User: The target is the ENTH domain of At1g03050, a putative clathrin assembly protein from Arabidopsis thaliana. Its site spans a helical surface and neighboring loops.

Target sequence: GRSASLSELDVAIVKATRHEEFPAEEKYIREILSLTSYSRSYINACVSTLSRRLNKTKCWTVALKTLILIQRLLGEGDQAYEQEIFFATRRGTRLLNMSDFRDVSRSNSWDYSAFVRTYALYLDERLDFRMQARHGK

Starting antibody Fv: VH: EVQLVESGGGLVQPGGSLRLSCAASGFTDGFELINWVRQAPGKGLEWVGQIIHVMDFGTTHYAESVKGRFTISRDDSKNSLYLQMNSLKTEDTAVYYCARLFAVTEGRQYWGQGTTVTVSS VL: DIVMTQTPLSLSVTPGQPASISCKSSQSLVDSEGDSYLNWVLQKPGQSPQRLIYEASNRDSGVPDRFSGSGSGTDFTLKISRVEAEDVGVYYCMQTYSLLTFGQGTKLEIK

A model of the two together, with the target as the first chain:
Amino acid sequence: GRSASLSELDVAIVKATRHEEFPAEEKYIREILSLTSYSRSYINACVSTLSRRLNKTKCWTVALKTLILIQRLLGEGDQAYEQEIFFATRRGTRLLNMSDFRDVSRSNSWDYSAFVRTYALYLDERLDFRMQARHGK
Amino acid sequence: EVQLVESGGGLVQPGGSLRLSCAASGFTDGFELINWVRQAPGKGLEWVGQIIHVMDFGTTHYAESVKGRFTISRDDSKNSLYLQMNSLKTEDTAVYYCARLFAVTEGRQYWGQGTTVTVSS
Amino acid sequence: DIVMTQTPLSLSVTPGQPASISCKSSQSLVDSEGDSYLNWVLQKPGQSPQRLIYEASNRDSGVPDRFSGSGSGTDFTLKISRVEAEDVGVYYCMQTYSLLTFGQGTKLEIK
């Protein structure tokens, strides 16, 4: 049932965020958007995978590509992405909370680690503002 | 094909201001790392600053010699970058290049043709 | 900030003879994966700079094999096995390990 399509989703996310192919190929982003249009459970699975990816990565390019993907999903994906990403950030997964991120795989990346941390904060602050605006009406 | 074109150079008096433009074409949406590099007459290359940009977000860094006087910015509606130069000094006289210099080693480097700034009385 | 020091600052070479340029960084330019963030750039008279060598030793596309780069850590060398008239210009080492800095440049001239 769902496990085959969820496996395809995980593969697409890895291909869209691995450091060897920068920038990410558009086809993988389109595939993720397509797969997650079927149900909210696919969106939940996507956000869970993104959380694991960001929590485990030592590489600034993987982190950056994952954040870019998150911004694309927020802009082009199902409206449910906003709630799921907002909650994932505030829960134990800490999705966009990258305050302690450092690129330990490449010692040249102190400036880029700071860029990653600041970009994640920007996305979270923008998302928080959008969530407040929706609920204030 | 990627192309970078600088413009806006000219003659300006010490203490004056000037804004340079870097028009970029052929880039795809996403991550861009653009540097400003200058070369005084008869001298070597000197890094001025950079902008790291993804989608609608970016950060900037500057050489100590220009910090507080120069500002790099991007027009979100265009593939254009600007170098705002204030409180200009005669030592700022140079050809100014914008250049795409990737942090990763395999990417192609792209340099513009340069635009000349002359700061003199 | 990483300081890049080139020697010599000027070379005058008889065509067909070798040339060697040294570049020394104030910090190691090698990451934990072993990649070197050292580039060699040539600026021919009246032209914009163009990269010759990346990752200390890899020739960029179209660069003749008489150009070779070597070195690791803080010490790097560019060699030209047989200098030709078209090789005149200023050679810079450039680090991209932390921000970006250039060496002073080495002017190559033909005797």
């Amino acid at each position: 049932g769902r496990s085959a399509s969820l496996s395809e989703l995980d593969v697409a996310i890895v291909k869209a965020t691995r450091h060897e192919e920068f920038p990410a190929e558009e086809k993988y982003i389109r595939e993720i958007l397509s797969l997650t249009s079927y149900s909210r459970s696919y969106i939940n699975a996507c956000v869970s995978t993104l959380s694991r990816r960001l929590n485990k990565t030592k590489c600034w390019t993987v982190a950056l590509k994952t954040l870019i993907l998150i911004q694309r999903l927020l802009g082009e994906g199902d409206q449910a992405y906003e709630q799921e990403i907002f909650f994932a950030t505030r829960r134990g997964t800490r999705l966009l909370n990258m305050s302690d991120f450092r690129d330990v795989s490449r010692s040249n990346s102190w400036d880029y680690s700071a860029f990653v941390r600041t970009y994640a904060l920007y996305l979270d602050e923008r998302l928080d503002f959008r969530m407040q605006a929706r609920h204030g009406k | 094909e990627v192309q970078l074109v600088e413009s806006g150079g000219g003659l300006v008096q010490p203490g004056g201001s000037l804004r340079l433009s870097c028009a970029a074409s052929g880039f795809t949406d996403g991550f861009e790392l653009i540097n400003w590099v200058r070369q005084a007459p008869g001298k070597g290359l000197e890094w001025v600053g950079q902008i790291i940009h993804v989608m609608d977000f970016g950060t900037t860094h500057y050489a100590e010699s220009v910090k507080g006087r120069f500002t790099i910015s991007r027009d979100d509606s265009k593939n254009s970058l600007y170098l705002q130069m204030n409180s200009l000094k005669t030592e700022d006289t140079a050809v100014y290049y914008c250049a795409r210099l990737f942090a990763v080693t395999e990417g192609r480097q792209y340099w513009g043709q340069g635009t000349t700034v002359t700061v003199s009385s | 900030d990483i300081v890049m020091t080139q020697t010599p600052l000027s070379l005058s070479v008889t065509p067909g003879q070798p040339a060697s340029i040294s570049c020394k960084s104030s910090q190691s330019l090698v990451d934990s994966e072993g990649d070197s963030y050292l580039n060699w750039v040539l600026q021919k008279p009246g032209q914009s700079p163009q990269r010759l060598i990346y990752e200390a030793s890899n020739r960029d596309s179209g660069v003749p094999d008489r150009f070779s780069g070597s070195g690791s850590g803080t010490d790097f060398t560019l060699k030209i096995s047989r200098v030709e008239a078209e090789d005149v210009g200023v050679y810079y080492c450039m680090q991209t390990y932390s921000l970006l800095t250039f060496g002073q440049g080495t002017k190559l001239e033909i005797k």

How should I read the results?

Advisor: All structures and outcomes here are computed predictions, untested by experiment. Numbering runs sequentially along each chain, and each mutant is compared with the baseline, the best design so far.

User: What does heavy-chain D56→P + F57→I with light-chain E33→Y + Y97→S do?

Advisor: Heavy-chain D56 bonds to target Q71, Y122 and R126, and F57 lies against target F115, T118, Y119 and Y122. Light-chain Y97 meets target N108, while E33 has no steady partner. The mutant is predicted to be harmless, leaving the baseline unchanged. Isoleucine keeps the helix contacts, and gains at target H19 and R106 may offset the aspartate's lost bonds.

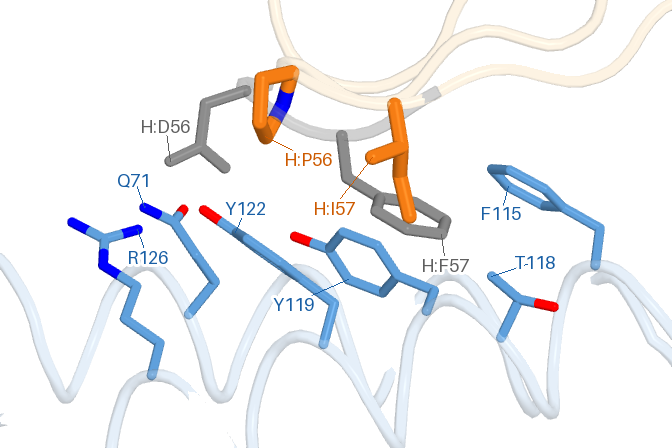
Heavy-chain D56→P + F57→I, old side chains gray and new orange, with target Q71, F115, Y122 and R126 in blue. In every panel, a dashed line is a polar contact in that particular model; a bond that most other predictions lack is treated as absent in the text.

User: And heavy-chain E32→L with light-chain L99→F?

Advisor: E32 makes no lasting contact, and L99 touches target D111. The prediction is neutral, so neither is kept. The pose shifts and F99 forms backbone hydrogen bonds with target S109 and W110, apparently an even trade.

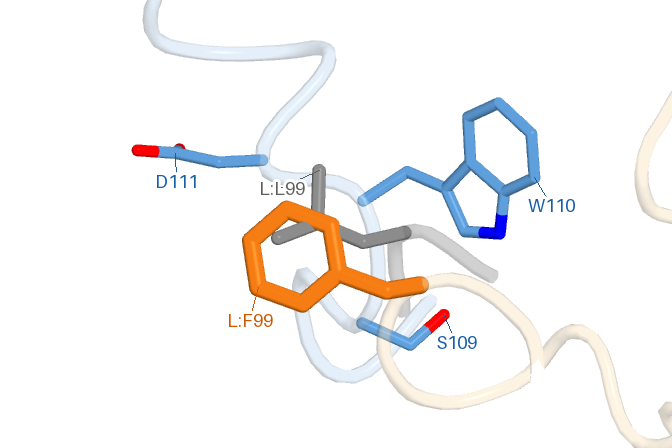
Light-chain L99→F near target S109, W110 and D111.

User: What about heavy-chain E32→L + G58→S with light-chain L99→F?

Advisor: The added position, G58, grazes target F115. This combination is predicted to be very harmful. Serine still only grazes F115, and the pose shifts. G58→S alone separates this mutant from the previous one, so the loop may need glycine's backbone freedom.

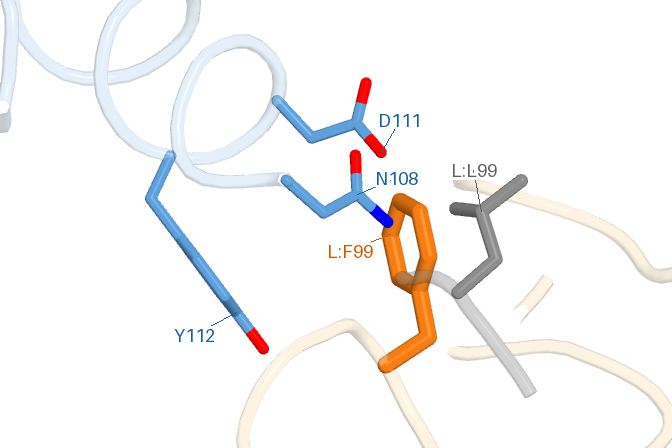
Light-chain L99→F near target N108, D111 and Y112.

User: Heavy-chain I52→L with light-chain L99→F?

Advisor: I52 rests on target Y112 and F115, and L99 on target D111. The pair is predicted to be helpful and becomes the baseline. L52 also reaches target W60, while F99 moves to target N108. In the shifted pose, heavy-chain Q50 hydrogen-bonds to target Y112, though heavy-chain D56 loses its bonds. Leucine may fit the aromatic cluster better, but the replacements share the credit.

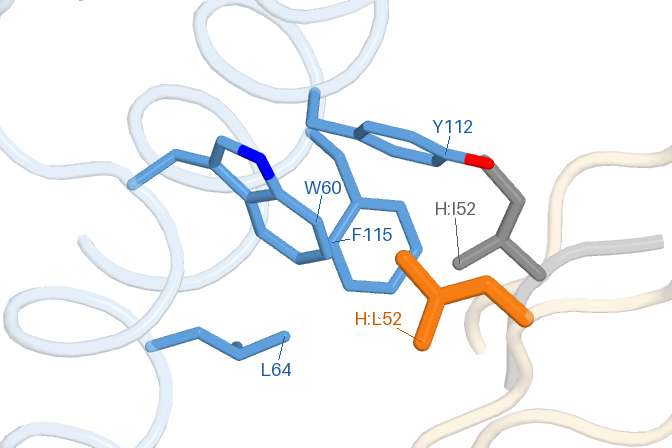
Heavy-chain I52→L among target W60, L64, Y112 and F115.

User: How does heavy-chain D29→F + F57→L + V104→I + T105→S fare?

Advisor: Only F57 has steady contacts, along the target's F115–Y122 stretch. The set is predicted to be harmful. Leucine keeps those partners and I104 brushes target E21, while heavy-chain H61 leaves target D111. No clear cause emerges.

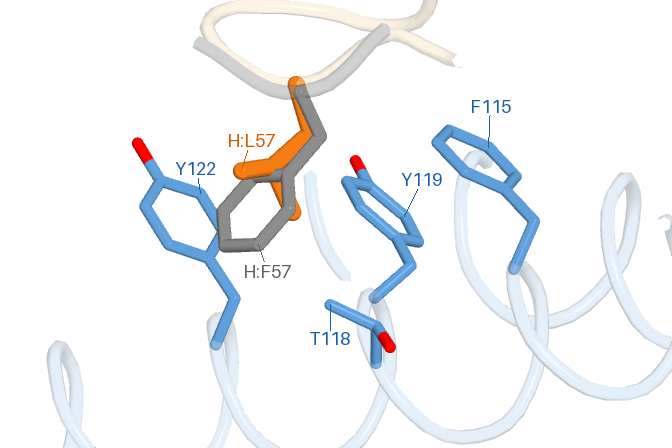
Heavy-chain F57→L against target F115, T118, Y119 and Y122.

User: And heavy-chain E32→I + V104→I with light-chain D35→K?

Advisor: None of these steadily touches the target, yet the mutant is predicted to be harmful. I104 gains target H19 and E21, but light-chain S98 loses its hydrogen bond to target S107. The charge changes might act indirectly.

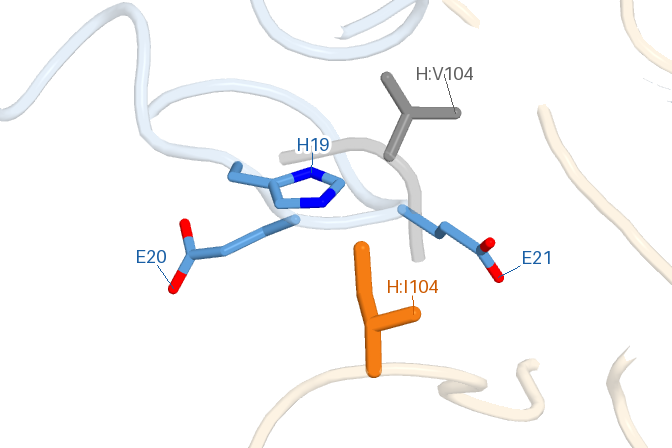
Heavy-chain V104→I near target H19, E20 and E21, with the old binder overlaid on the new pose.

User: What about heavy-chain E32→L + F57→L?

Advisor: E32 is unengaged, and F57 covers its four helix partners. The pair is predicted to be probably harmful. L57 loses target T118, perhaps because leucine covers less surface in this mutant.

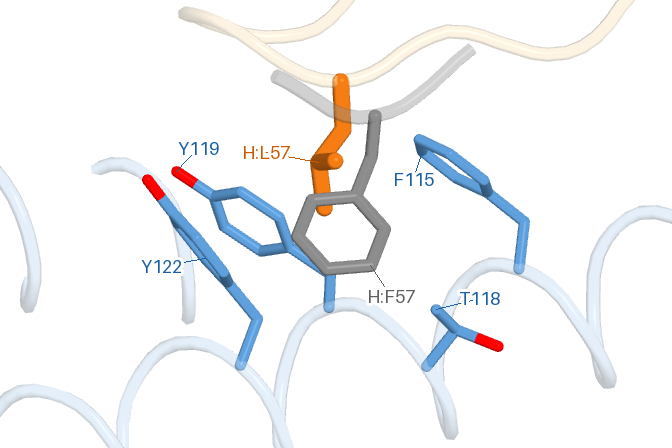
Heavy-chain F57→L beside target F115, T118, Y119 and Y122.

User: Heavy-chain L52→I + G107→H?

Advisor: L52 contacts target W60, Y112 and F115, and G107 skims target F22. The predicted effect is harmful, with some doubt. Histidine settles against F22, but isoleucine loses W60, which fits a preference for leucine without proving it.

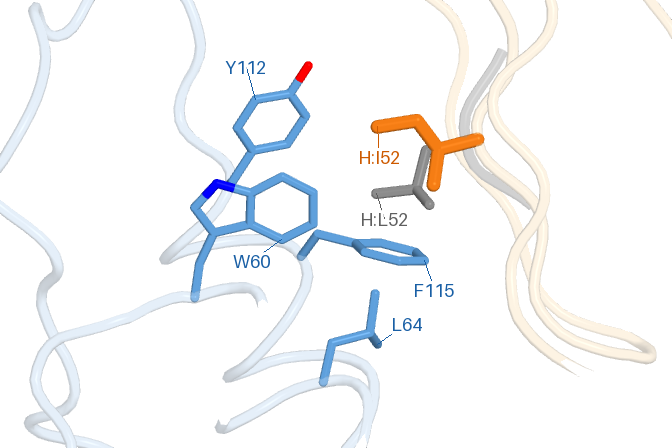
Heavy-chain L52→I among target W60, L64, Y112 and F115.

User: What happens with heavy-chain E32→L + D56→P + V104→I and light-chain T96→S?

Advisor: D56 grazes target Y122 and T96 grazes target R106; the others lack steady partners. The mutant is predicted to be helpful and becomes the baseline. P56 rests against Y122, I104 reaches target H19, and S96 makes a backbone hydrogen bond with R106. With the aspartate's bonds already gone, proline probably sacrifices little, though no replacement is isolated.

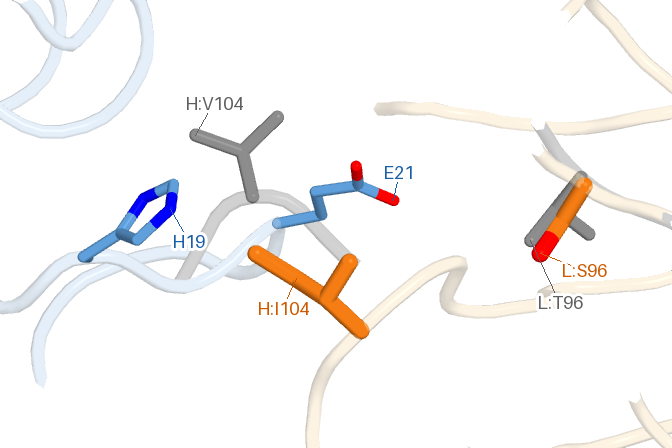
Heavy-chain V104→I and light-chain T96→S with target H19 and E21, the old binder overlaid on the new pose.

User: And heavy-chain F102→E + T105→S with light-chain D31→S?

Advisor: F102 touches target E21 and F22, T105 target E20, and D31 target S105. Predicted to be helpful, all three enter the baseline. E102 hydrogen-bonds to the backbone of E21 despite their like charges, heavy-chain S105 hydrogen-bonds to E20, and S31 keeps its contact. Heavy-chain R108 also gains a salt bridge to target E25. This polar network plausibly suits the acidic loop.

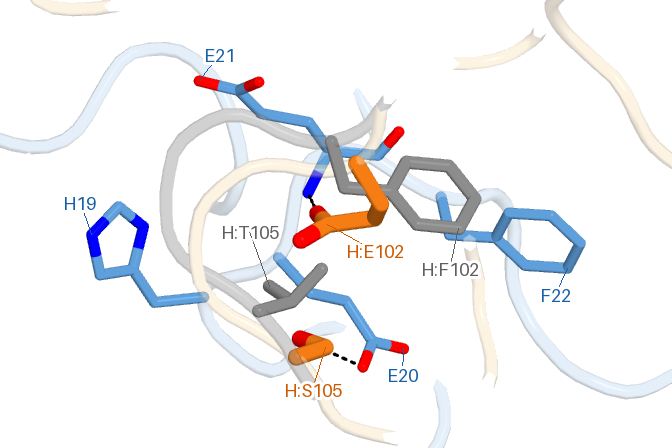
Heavy-chain F102→E + T105→S beside target H19, E20, E21 and F22.

User: What about heavy-chain M55→P + F57→L + E102→L + R108→L?

Advisor: M55 skims target Y119, F57 covers the helix, E102 bonds to target E21, and R108 pairs with target E20 and E25. The set is predicted to be harmless but is not kept. P55 and L57 preserve their contacts, while L108 disengages. L102 meets target E21 and F22 without charge repulsion, possibly compensating.

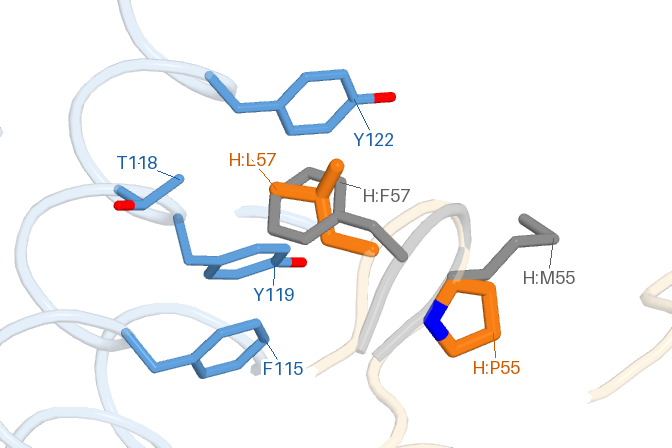
Heavy-chain M55→P + F57→L near target F115, T118, Y119 and Y122.

User: Heavy-chain F57→L with light-chain E33→N?

Advisor: F57 has its usual partners, and E33 now touches target C59. The prediction is neutral, and the baseline stands. N33 makes only glancing contacts, while L57 keeps all four, suggesting the ring is dispensable here.

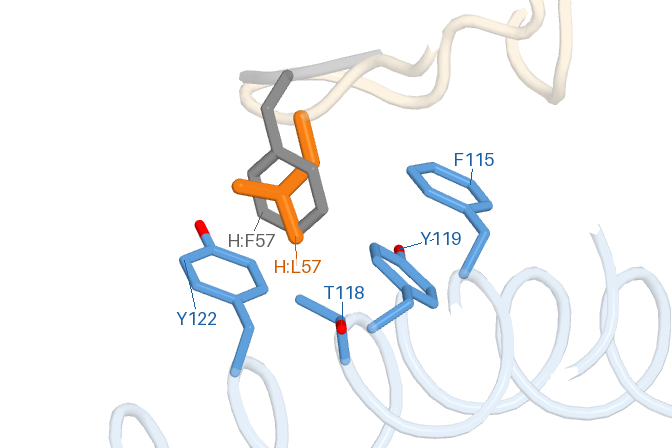
Heavy-chain F57→L facing target F115, T118, Y119 and Y122.

User: How about heavy-chain G30→F + R108→Y?

Advisor: G30 brushes target P23 and I68; R108 holds its two salt bridges and touches target F22. The pair is predicted to be harmful. F30 reaches target I68, Q71 and R72, and Y108 lies on target F22 and P23. The salt bridges vanish, but an earlier mutant tolerates that, so losing glycine may also matter.

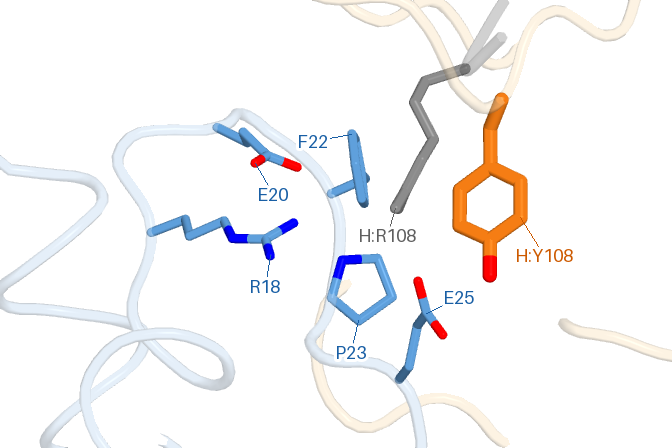
Heavy-chain R108→Y near target R18, E20, F22, P23 and E25.

User: And heavy-chain F31→D with light-chain Y97→S?

Advisor: F31 nestles between target E21–P23 and L64, K65 and I68, while Y97 leans on target R106. This mutant is predicted to be harmful. D31 bonds to the backbone of target A24 but abandons the helix, and S97 only skims its neighbors. Lost aromatic packing is the likely cost.

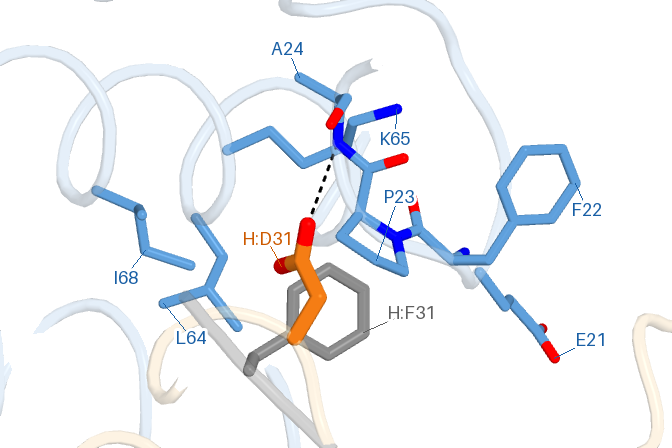
Heavy-chain F31→D among target F22, P23, A24, L64 and I68.

User: Which design is best overall?

Advisor: It carries heavy-chain E32→L + I52→L + D56→P + F102→E + V104→I + T105→S and light-chain D31→S + T96→S + L99→F. It is predicted to be far better than the start, with a confidently modelled interface.

Final sequence: VH: EVQLVESGGGLVQPGGSLRLSCAASGFTDGFLLINWVRQAPGKGLEWVGQILHVMPFGTTHYAESVKGRFTISRDDSKNSLYLQMNSLKTEDTAVYYCARLEAISEGRQYWGQGTTVTVSS VL: DIVMTQTPLSLSVTPGQPASISCKSSQSLVSSEGDSYLNWVLQKPGQSPQRLIYEASNRDSGVPDRFSGSGSGTDFTLKISRVEAEDVGVYYCMQSYSFLTFGQGTKLEIK

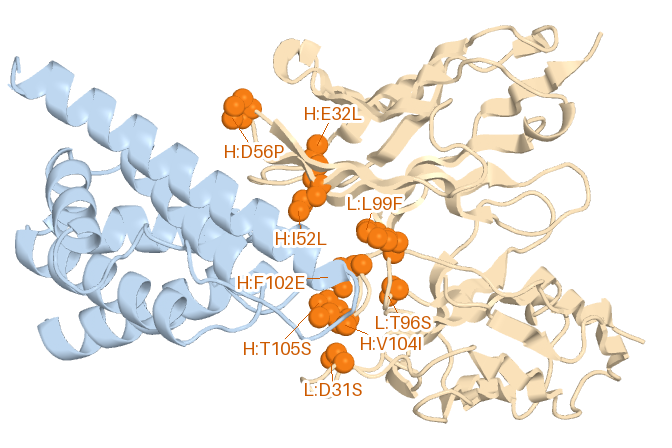
The final complex, target pale blue and binder pale orange, with replaced side chains as orange spheres.

User: What does this target want from a binder?

Advisor: Against the helices, the predictions favor hydrophobic heavy-chain residues: F31 and V54 on target L64 and I68, L52 on target W60, Y112 and F115, and P56 and F57 around target Y122. Leucine or isoleucine at heavy-chain 57 is sometimes tolerated.

At the loops, they favor polar partners: heavy-chain E102, S105 and R108 for target E20, E21 and E25, and light-chain serines 32, 96 and 98 for target S105–R106–S107.

They disfavor serine at heavy-chain 58 most clearly. Aspartate at heavy-chain 31 and bulk at heavy-chain 30 also look risky, though that evidence comes from combined replacements.